Biochemist: A phenylalanine sits in a loop at this binding site, with greasy neighbours and a few arginines nearby. The target is a RING-type domain-containing protein from Panagrolaimidae, and the binder is a nanobody.

The target sequence: MKTVKTNGSPHKRGIFGKLWNYFQIEKDEKSKLIELVDNSDKIRVSTEGLRCPICFCVFGSAPTILPCGHSFCVTCIQRLIQQAIYQAPPMHIPKFECAMCRQEVSAQISFPKNYTVEQIINTIQPVNDDDPMTENEVVNATNVLLDRTRKQIKEAEEKISYLKKANEELQKAFRILLPFTISAIAMLFYTYLKTV

The starting nanobody: QVQLQESGGGLVQAGGSLRLSCAASGSTGRGLSTGWYRQAPGKQRELLARIGSDGGTRYADSVKDRFTISRDNAKNTVYLQINSLKPEDTAVYYCNSIYLSYSGLLKDYWGQGTQVTVSS

The two are predicted to dock like this:
Amino acid sequence: MKTVKTNGSPHKRGIFGKLWNYFQIEKDEKSKLIELVDNSDKIRVSTEGLRCPICFCVFGSAPTILPCGHSFCVTCIQRLIQQAIYQAPPMHIPKFECAMCRQEVSAQISFPKNYTVEQIINTIQPVNDDDPMTENEVVNATNVLLDRTRKQIKEAEEKISYLKKANEELQKAFRILLPFTISAIAMLFYTYLKTV
Amino acid sequence: QVQLQESGGGLVQAGGSLRLSCAASGSTGRGLSTGWYRQAPGKQRELLARIGSDGGTRYADSVKDRFTISRDNAKNTVYLQINSLKPEDTAVYYCNSIYLSYSGLLKDYWGQGTQVTVSS
């Protein structure tokens, strides 16, 4: 069957023709979409809708969707769930509130992820692609990336500072309390040995 | 423990402006974001705006053209500028801040609220 595997346009015959036509249609649709995005009609998107309303970081992975429809980064939702579990009375379902609309949400349910937002984020991350964008558009996209990176560095620095301060306070407490606890344990062990 | 104090509310004529302030004191973690909400009698609490520690903002569509949220990091204060006030803006306005505690938990803090009343 010569025509199905030729370098040009394969001939459509029977089952092989139907399969080829199916794959060709899907491939052509992707090619048309890519060509439209690359050639001139790119859409500039505000980062406001691509940031978590709690931490204001641009979503790095598929955000979590709450039943109310608002989206948050996975880390912030995990922390809200942990806080809700910590605070819950023993006989109550742990709950937290959406940071946008304040609708109450059960911490025991599973939340879907928005993979479409993840795909959008991955598409806009490379600001220096061969896009025929104007110089101003390239500068603006680069500035957004720089601001996100600067924020991540600042957040890391703040966390390091907090951990150093907490560690210093913990070490001070151990220096004061450790000798007393060791002495108390030694006395209890000594009195235990005397009663044998 | 973080304490939030709202101020700047009051009675104002329609078309007027107010600037609400939310001053935070007592720090037990890293502040992530602060937002303004309002609640009219018999209605649910409604988001107006949120601002992140780096200055990023998010507005409710209903107030996007009239309200502006801002922050002064030196004073640890977040402001809500309310312009072109309407009688339907009459509500108690609440400040909310979200902090990341040393234990890695997110804690919500609320102010006591400030009344805004708009006369026609």

Structural biologist: All the structures and outcomes here are computed, and none is measured. Numbering runs sequentially along each chain, with no antibody scheme.

Biochemist: What happens with the binder mutations Gly31 to Pro, Arg50 to Ser and Leu100 to Arg, one in each CDR loop?

Structural biologist: Predicted affinity falls sharply, and no reliable pose emerges. Gly31 has no steady contact, but Arg50 hydrogen-bonds to the backbone of target Pro53 and lies against Phe56, that loop phenylalanine. Leu100 rests on target Arg79, which could repel another arginine. Any of the three could be responsible.

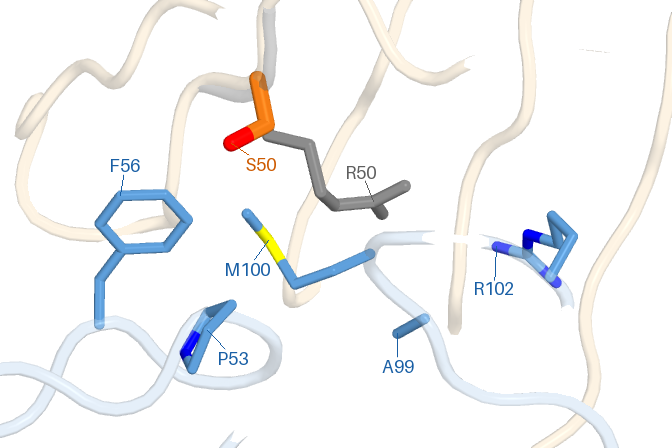
Arg50 to Ser, overlaid on the earlier pose, with the old side chain gray, the new one orange and target residues including Pro53 and Phe56 blue. These views use one predicted model apiece and draw its polar contacts as dashes; a bond that most other predictions lack is treated as absent in the text.

Biochemist: And Ile51 to Thr and Gly56 to Glu in CDR2, with Gly104 to Ser in CDR3?

Structural biologist: That variant comes out far behind in the prediction, with its placement uncertain. Binder Ile51 and Gly56 only graze target Phe56, while the Gly104 backbone hydrogen-bonds to target Arg79. Replacing glycines may restrict the shapes these loops can adopt.

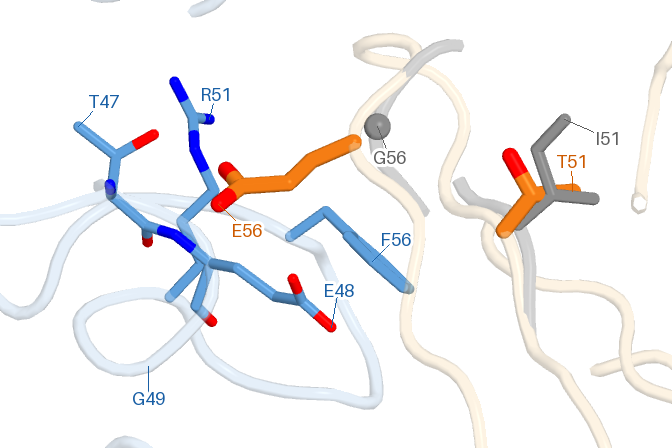
Gly56 to Glu and Ile51 to Thr on the earlier pose, near target Glu48, Arg51 and Phe56.

Biochemist: What about Leu106 to Asp, in CDR3?

Structural biologist: A large predicted loss, with no dependable pose. The leucine nestles among target Ile54, Cys76, Arg79 and Leu80. Burying a short, charged side chain in that mostly hydrophobic patch is probably costly, even beside an arginine.

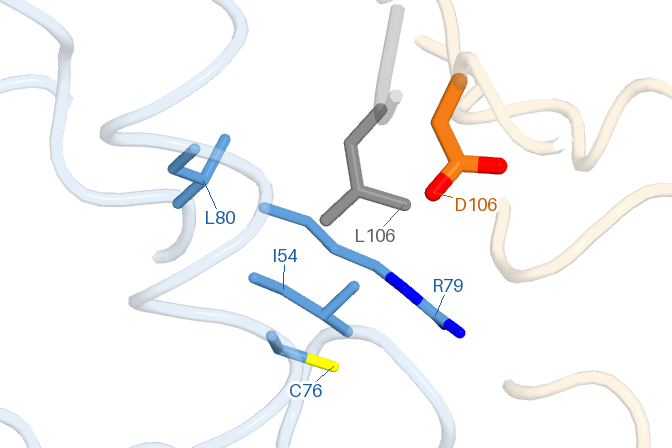
Leu106 to Asp on the earlier pose, among target Ile54, Cys76, Arg79 and Leu80.

Biochemist: Suppose Leu106 to Ser comes with Gly52 to Val and Gly56 to Arg in CDR2?

Structural biologist: Together they are predicted to impair binding severely, leaving the pose unresolved. Serine would leave the leucine's patch underfilled, though added bulk at the two glycines, which brush target Phe56, could also hurt.

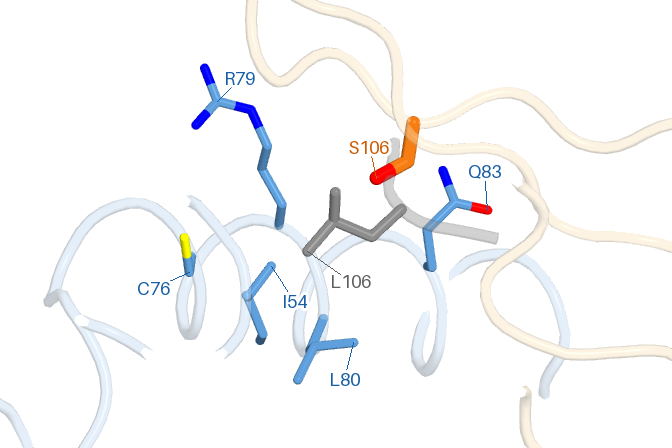
Leu106 to Ser, with target Ile54, Cys76, Arg79 and Leu80.

Biochemist: How do Arg30 to Val and Ser33 to Gln in CDR1 fare with Arg58 to Lys in CDR2?

Structural biologist: Far behind in the prediction, without a trustworthy complex. Arg30 forms a salt bridge with target Glu158, Ser33 hydrogen-bonds to the backbone of target Ile54, and Arg58 lies across target Glu48, Phe56 and Met100. All are at risk together, so the blame cannot be divided.

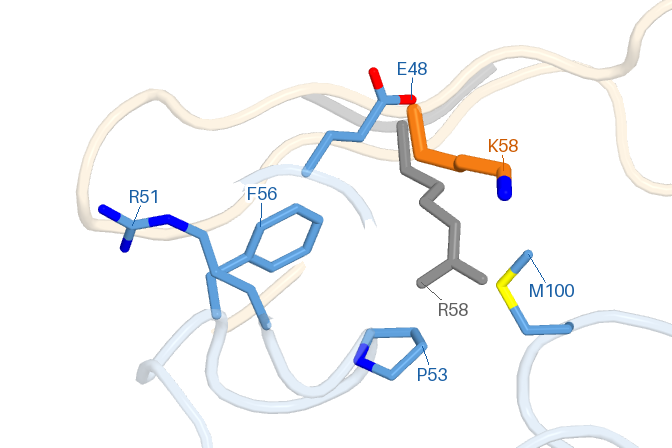
Arg58 to Lys on the earlier pose, beside target Glu48, Phe56 and Met100.

Biochemist: And Arg30 to Phe alone?

Structural biologist: Predicted affinity falls steeply, and the binder finds no clear position. An aromatic ring cannot replace the salt bridge to Glu158, on a target helix, which suggests that the positive charge matters.

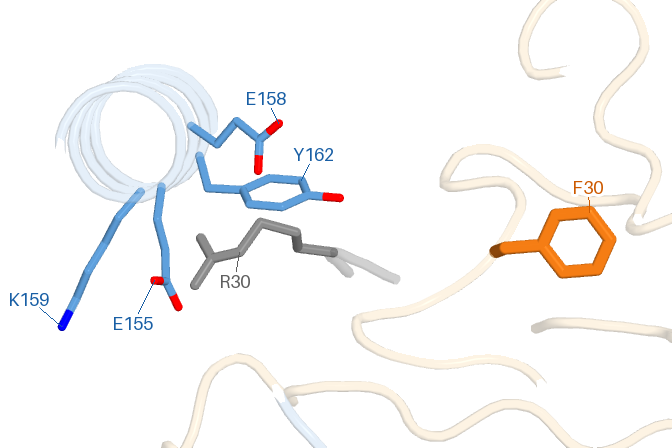
Arg30 to Phe on the earlier pose, near target Glu155, Glu158 and Tyr162.

Biochemist: What does Ile51 to Leu do?

Structural biologist: It is predicted to diminish binding greatly, with no convincing pose. The isoleucine only skims target Phe56 and leucine is chemically similar, so the contacts don't explain this.

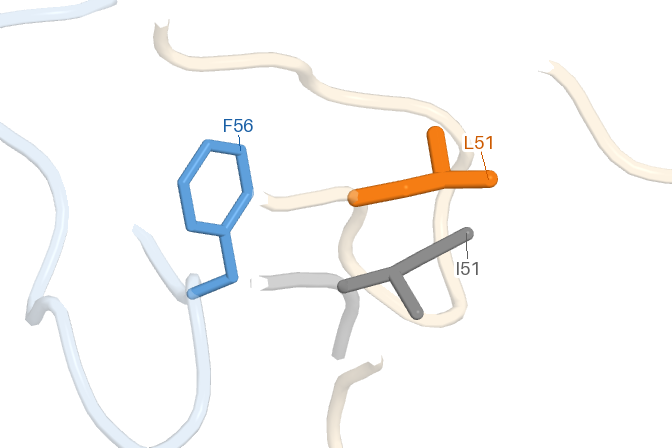
Ile51 to Leu, beside target Phe56.

Biochemist: How about Asp54 to Glu, also in CDR2?

Structural biologist: That comes out ahead in the prediction and replaces the starting nanobody as the best design so far. The aspartate makes glancing contact with target Arg51, and the longer glutamate has no steady partner in this model. The contacts offer no clear reason, but Glu54 is carried forward.

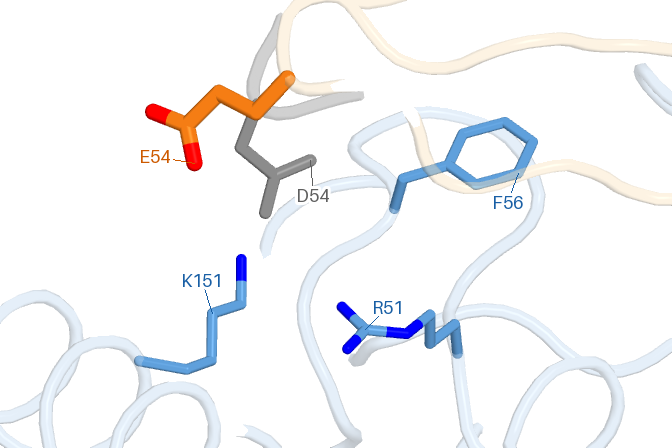
Asp54 to Glu, with target Arg51, Phe56 and Lys151.

Biochemist: On that background, what about Gly104 to Glu?

Structural biologist: Predicted affinity is about level, so glycine stays. A backbone hydrogen bond to target Arg79 gives way to a salt bridge with the same residue, perhaps an even trade.

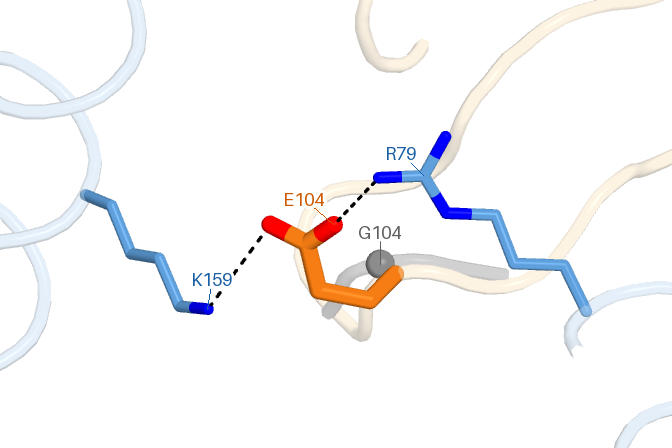
Gly104 to Glu near target Arg79 and Lys159, with the old binder laid onto the new pose.

Biochemist: Take Arg50 to Asn with Gly104 to Leu and Leu105 to Ile.

Structural biologist: A heavy predicted loss, and the pose is undetermined. Asparagine may be too short to reach the backbone of target Pro53. In CDR3, the Gly104 bond to target Arg79 could also suffer, as could the fit of Leu105 along the target helix at Gln82, Gln83 and Tyr86.

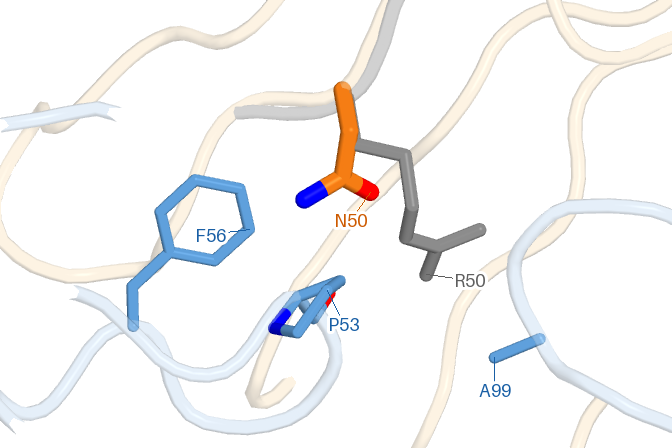
Arg50 to Asn on the earlier pose, near target Pro53, Phe56 and Ala99.

Biochemist: What of Thr57 to Pro and Tyr59 to Leu in CDR2, plus Leu105 to Gly?

Structural biologist: They come out far behind in the prediction, with no credible placement. Thr57 hardly meets the target, but proline there might disturb the nearby Tyr59 backbone bond to target Glu48. Glycine also removes the side chain that lies along the target helix.

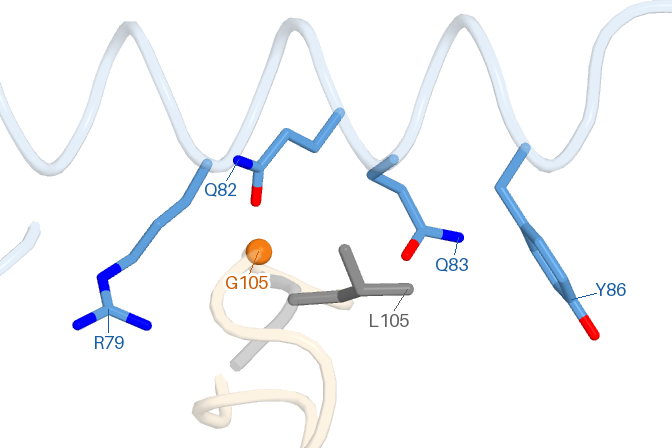
Leu105 to Gly on the earlier pose, beside target Gln82, Gln83 and Tyr86.

Biochemist: And Lys107 to Tyr, in CDR3?

Structural biologist: Predicted binding is essentially unchanged, and lysine is kept. Tyrosine settles against target Gln83, which lysine only brushes, but the extra contact apparently adds little.

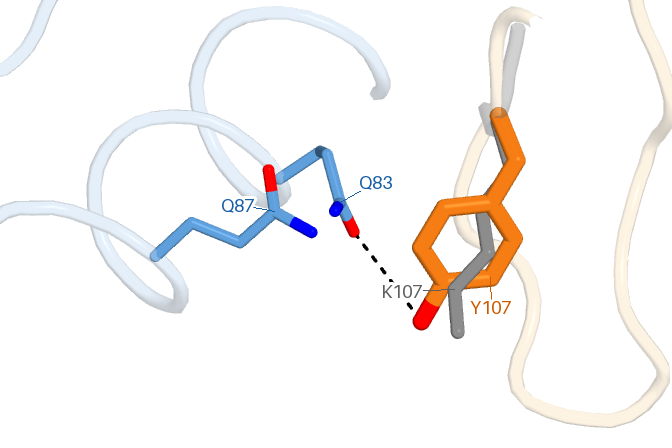
Lys107 to Tyr, with target Gln83 and Gln87.

Biochemist: What does Ser33 to Gln do by itself?

Structural biologist: It brings a large predicted loss, with no reliable pose. Serine tucks against target Phe56 while bonding to the Ile54 backbone. Glutamine can form hydrogen bonds too, but is probably too long for that spot.

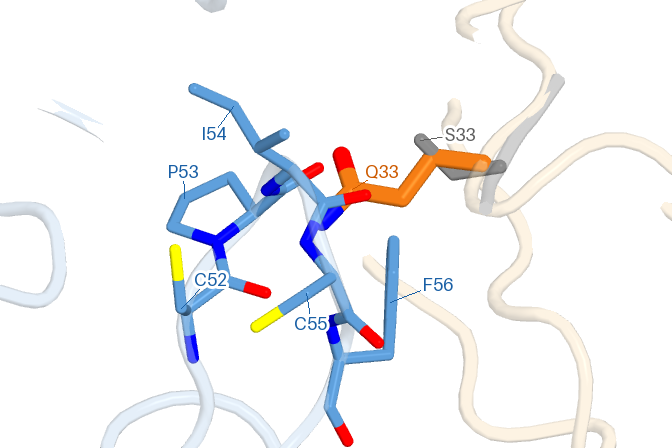
Ser33 to Gln on the earlier pose, against target Ile54, Cys55 and Phe56.

Biochemist: And next door, Leu32 to Phe?

Structural biologist: That mutation is predicted to impair binding. Leucine touches both target Ile54 and Cys55, whereas phenylalanine keeps only Cys55. The rigid ring may fit this loop less well than an aliphatic chain.

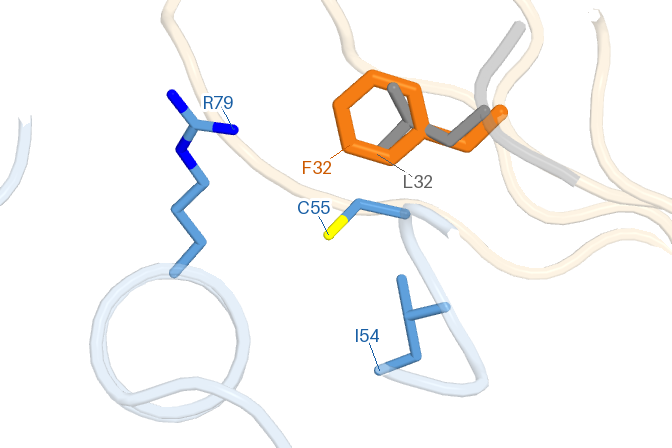
Leu32 to Phe, with target Ile54, Cys55 and Arg79.

Biochemist: How does Asp108 to Pro, in CDR3, turn out?

Structural biologist: Predicted affinity falls a long way. The salt bridge to target Arg102 disappears, proline makes no lasting contact, and the pose shifts. Binder Arg50 is no longer near the like charge of Arg102, but any relief seems outweighed by the lost bridge or proline's backbone constraint.

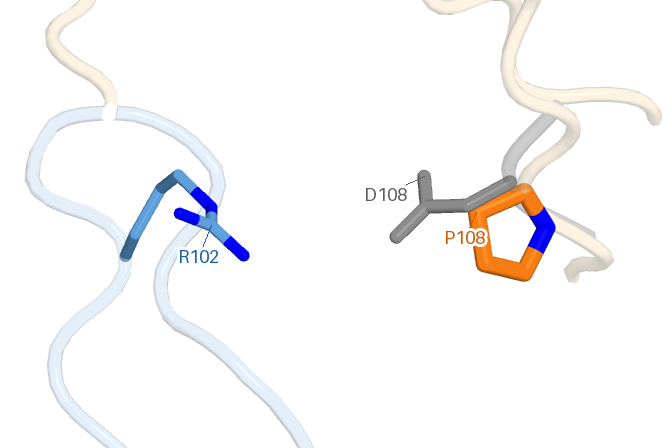
Asp108 to Pro, beside target Arg102.

Biochemist: What about Ser33 to Gly?

Structural biologist: It is predicted to diminish binding severely. The hydrogen bond goes, leaving only faint contact with target Ile54 and Phe56. Taken with the glutamine result, this suggests that the position needs both small size and a hydrogen-bonding group.

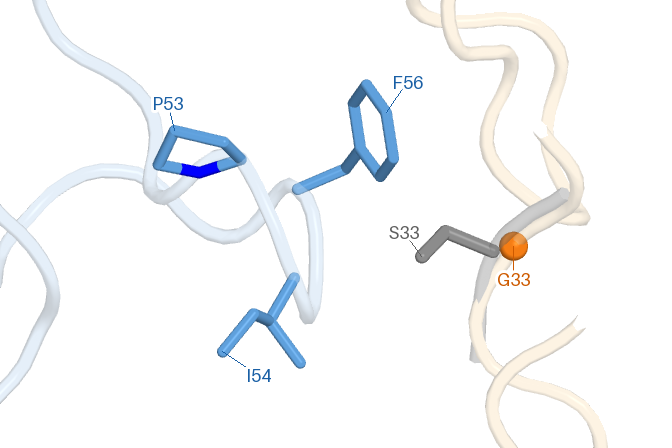
Ser33 to Gly, with target Pro53, Ile54 and Phe56.

Biochemist: And Leu32 to Met, Gly104 to Asp and Asp108 to Glu together?

Structural biologist: A predicted gain, so all three enter the best design so far. Asp104 forms salt bridges with target Arg79 and Lys159, and Glu108 preserves the bridge to target Arg102. Met32 touches target Cys55 but not Ile54, so that contact can be spared here. Pairing one acid with two positive residues plausibly helps, but no variant isolates any of these mutations.

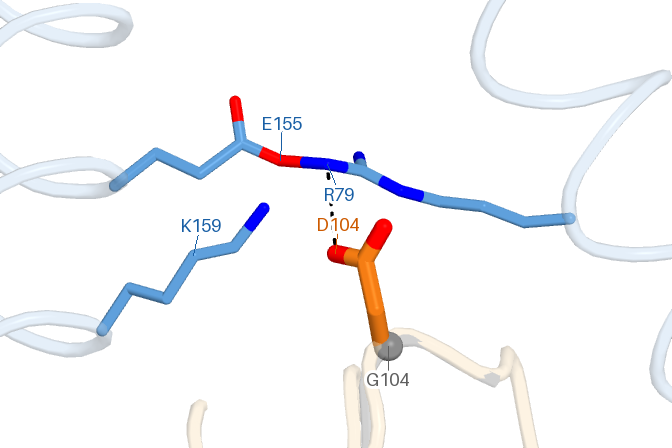
Gly104 to Asp near target Arg79, Glu155 and Lys159, with the old binder laid onto the new pose.

Biochemist: What happens with Arg58 to Phe, plus Tyr102 to Gly and Asp104 to Gly in CDR3?

Structural biologist: The variant comes out far behind in the prediction. Phe58 keeps target Phe56 but loses Glu48 and Met100. Gly102 gives up the tyrosine's contact with target Tyr162, and Gly104 merely grazes target Arg79. The pose shifts too, and binder Arg30 and Tyr59 lose their bonds to target Glu158 and Glu48, so the damage extends beyond the mutated positions.

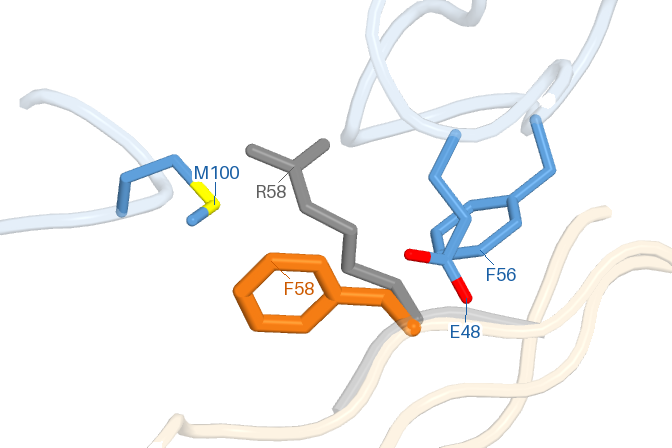
Arg58 to Phe near target Glu48, Phe56 and Met100, with the old binder laid onto the new pose.

Biochemist: Which design is best overall?

Structural biologist: The one carrying Leu32 to Met, Asp54 to Glu, Gly104 to Asp and Asp108 to Glu. It comes out far ahead of the start in the prediction, with a confidently modelled interface in which binder Glu54 now forms a salt bridge with target Lys154.

Its sequence: QVQLQESGGGLVQAGGSLRLSCAASGSTGRGMSTGWYRQAPGKQRELLARIGSEGGTRYADSVKDRFTISRDNAKNTVYLQINSLKPEDTAVYYCNSIYLSYSDLLKEYWGQGTQVTVSS

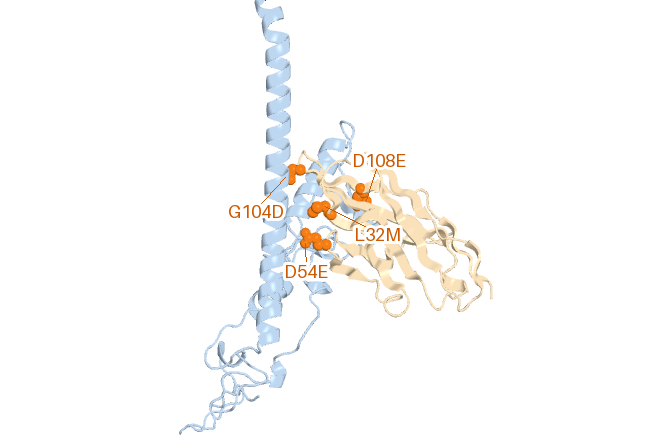
The whole final complex, with the target pale blue, the binder pale orange and side chains that differ from the start as orange spheres.

Biochemist: So what does this target want from a binder?

Structural biologist: The predictions favor a snug hydrophobic centre with matched charges around it. Single mutations give the clearest support for leucine at binder position 106, against target Ile54 and Leu80, and a small hydrogen-bonding serine at 33, against the Ile54 backbone. They also support arginine at 30 for target Glu158 and an acid at 108 for target Arg102. Glutamate is favored over aspartate at binder position 54, for less certain reasons.

Combined mutations give weaker support for keeping Arg50 and Arg58 around target Phe56, Leu105 and Tyr102 on the target's helical surfaces, and Asp104 between target Arg79 and Lys159. In the binder, the predictions argue against polar residues at 106, lengthening or removing the side chain at 33, phenylalanine at 30 or 32, proline at 108, and even the mild swap of Ile51 to Leu.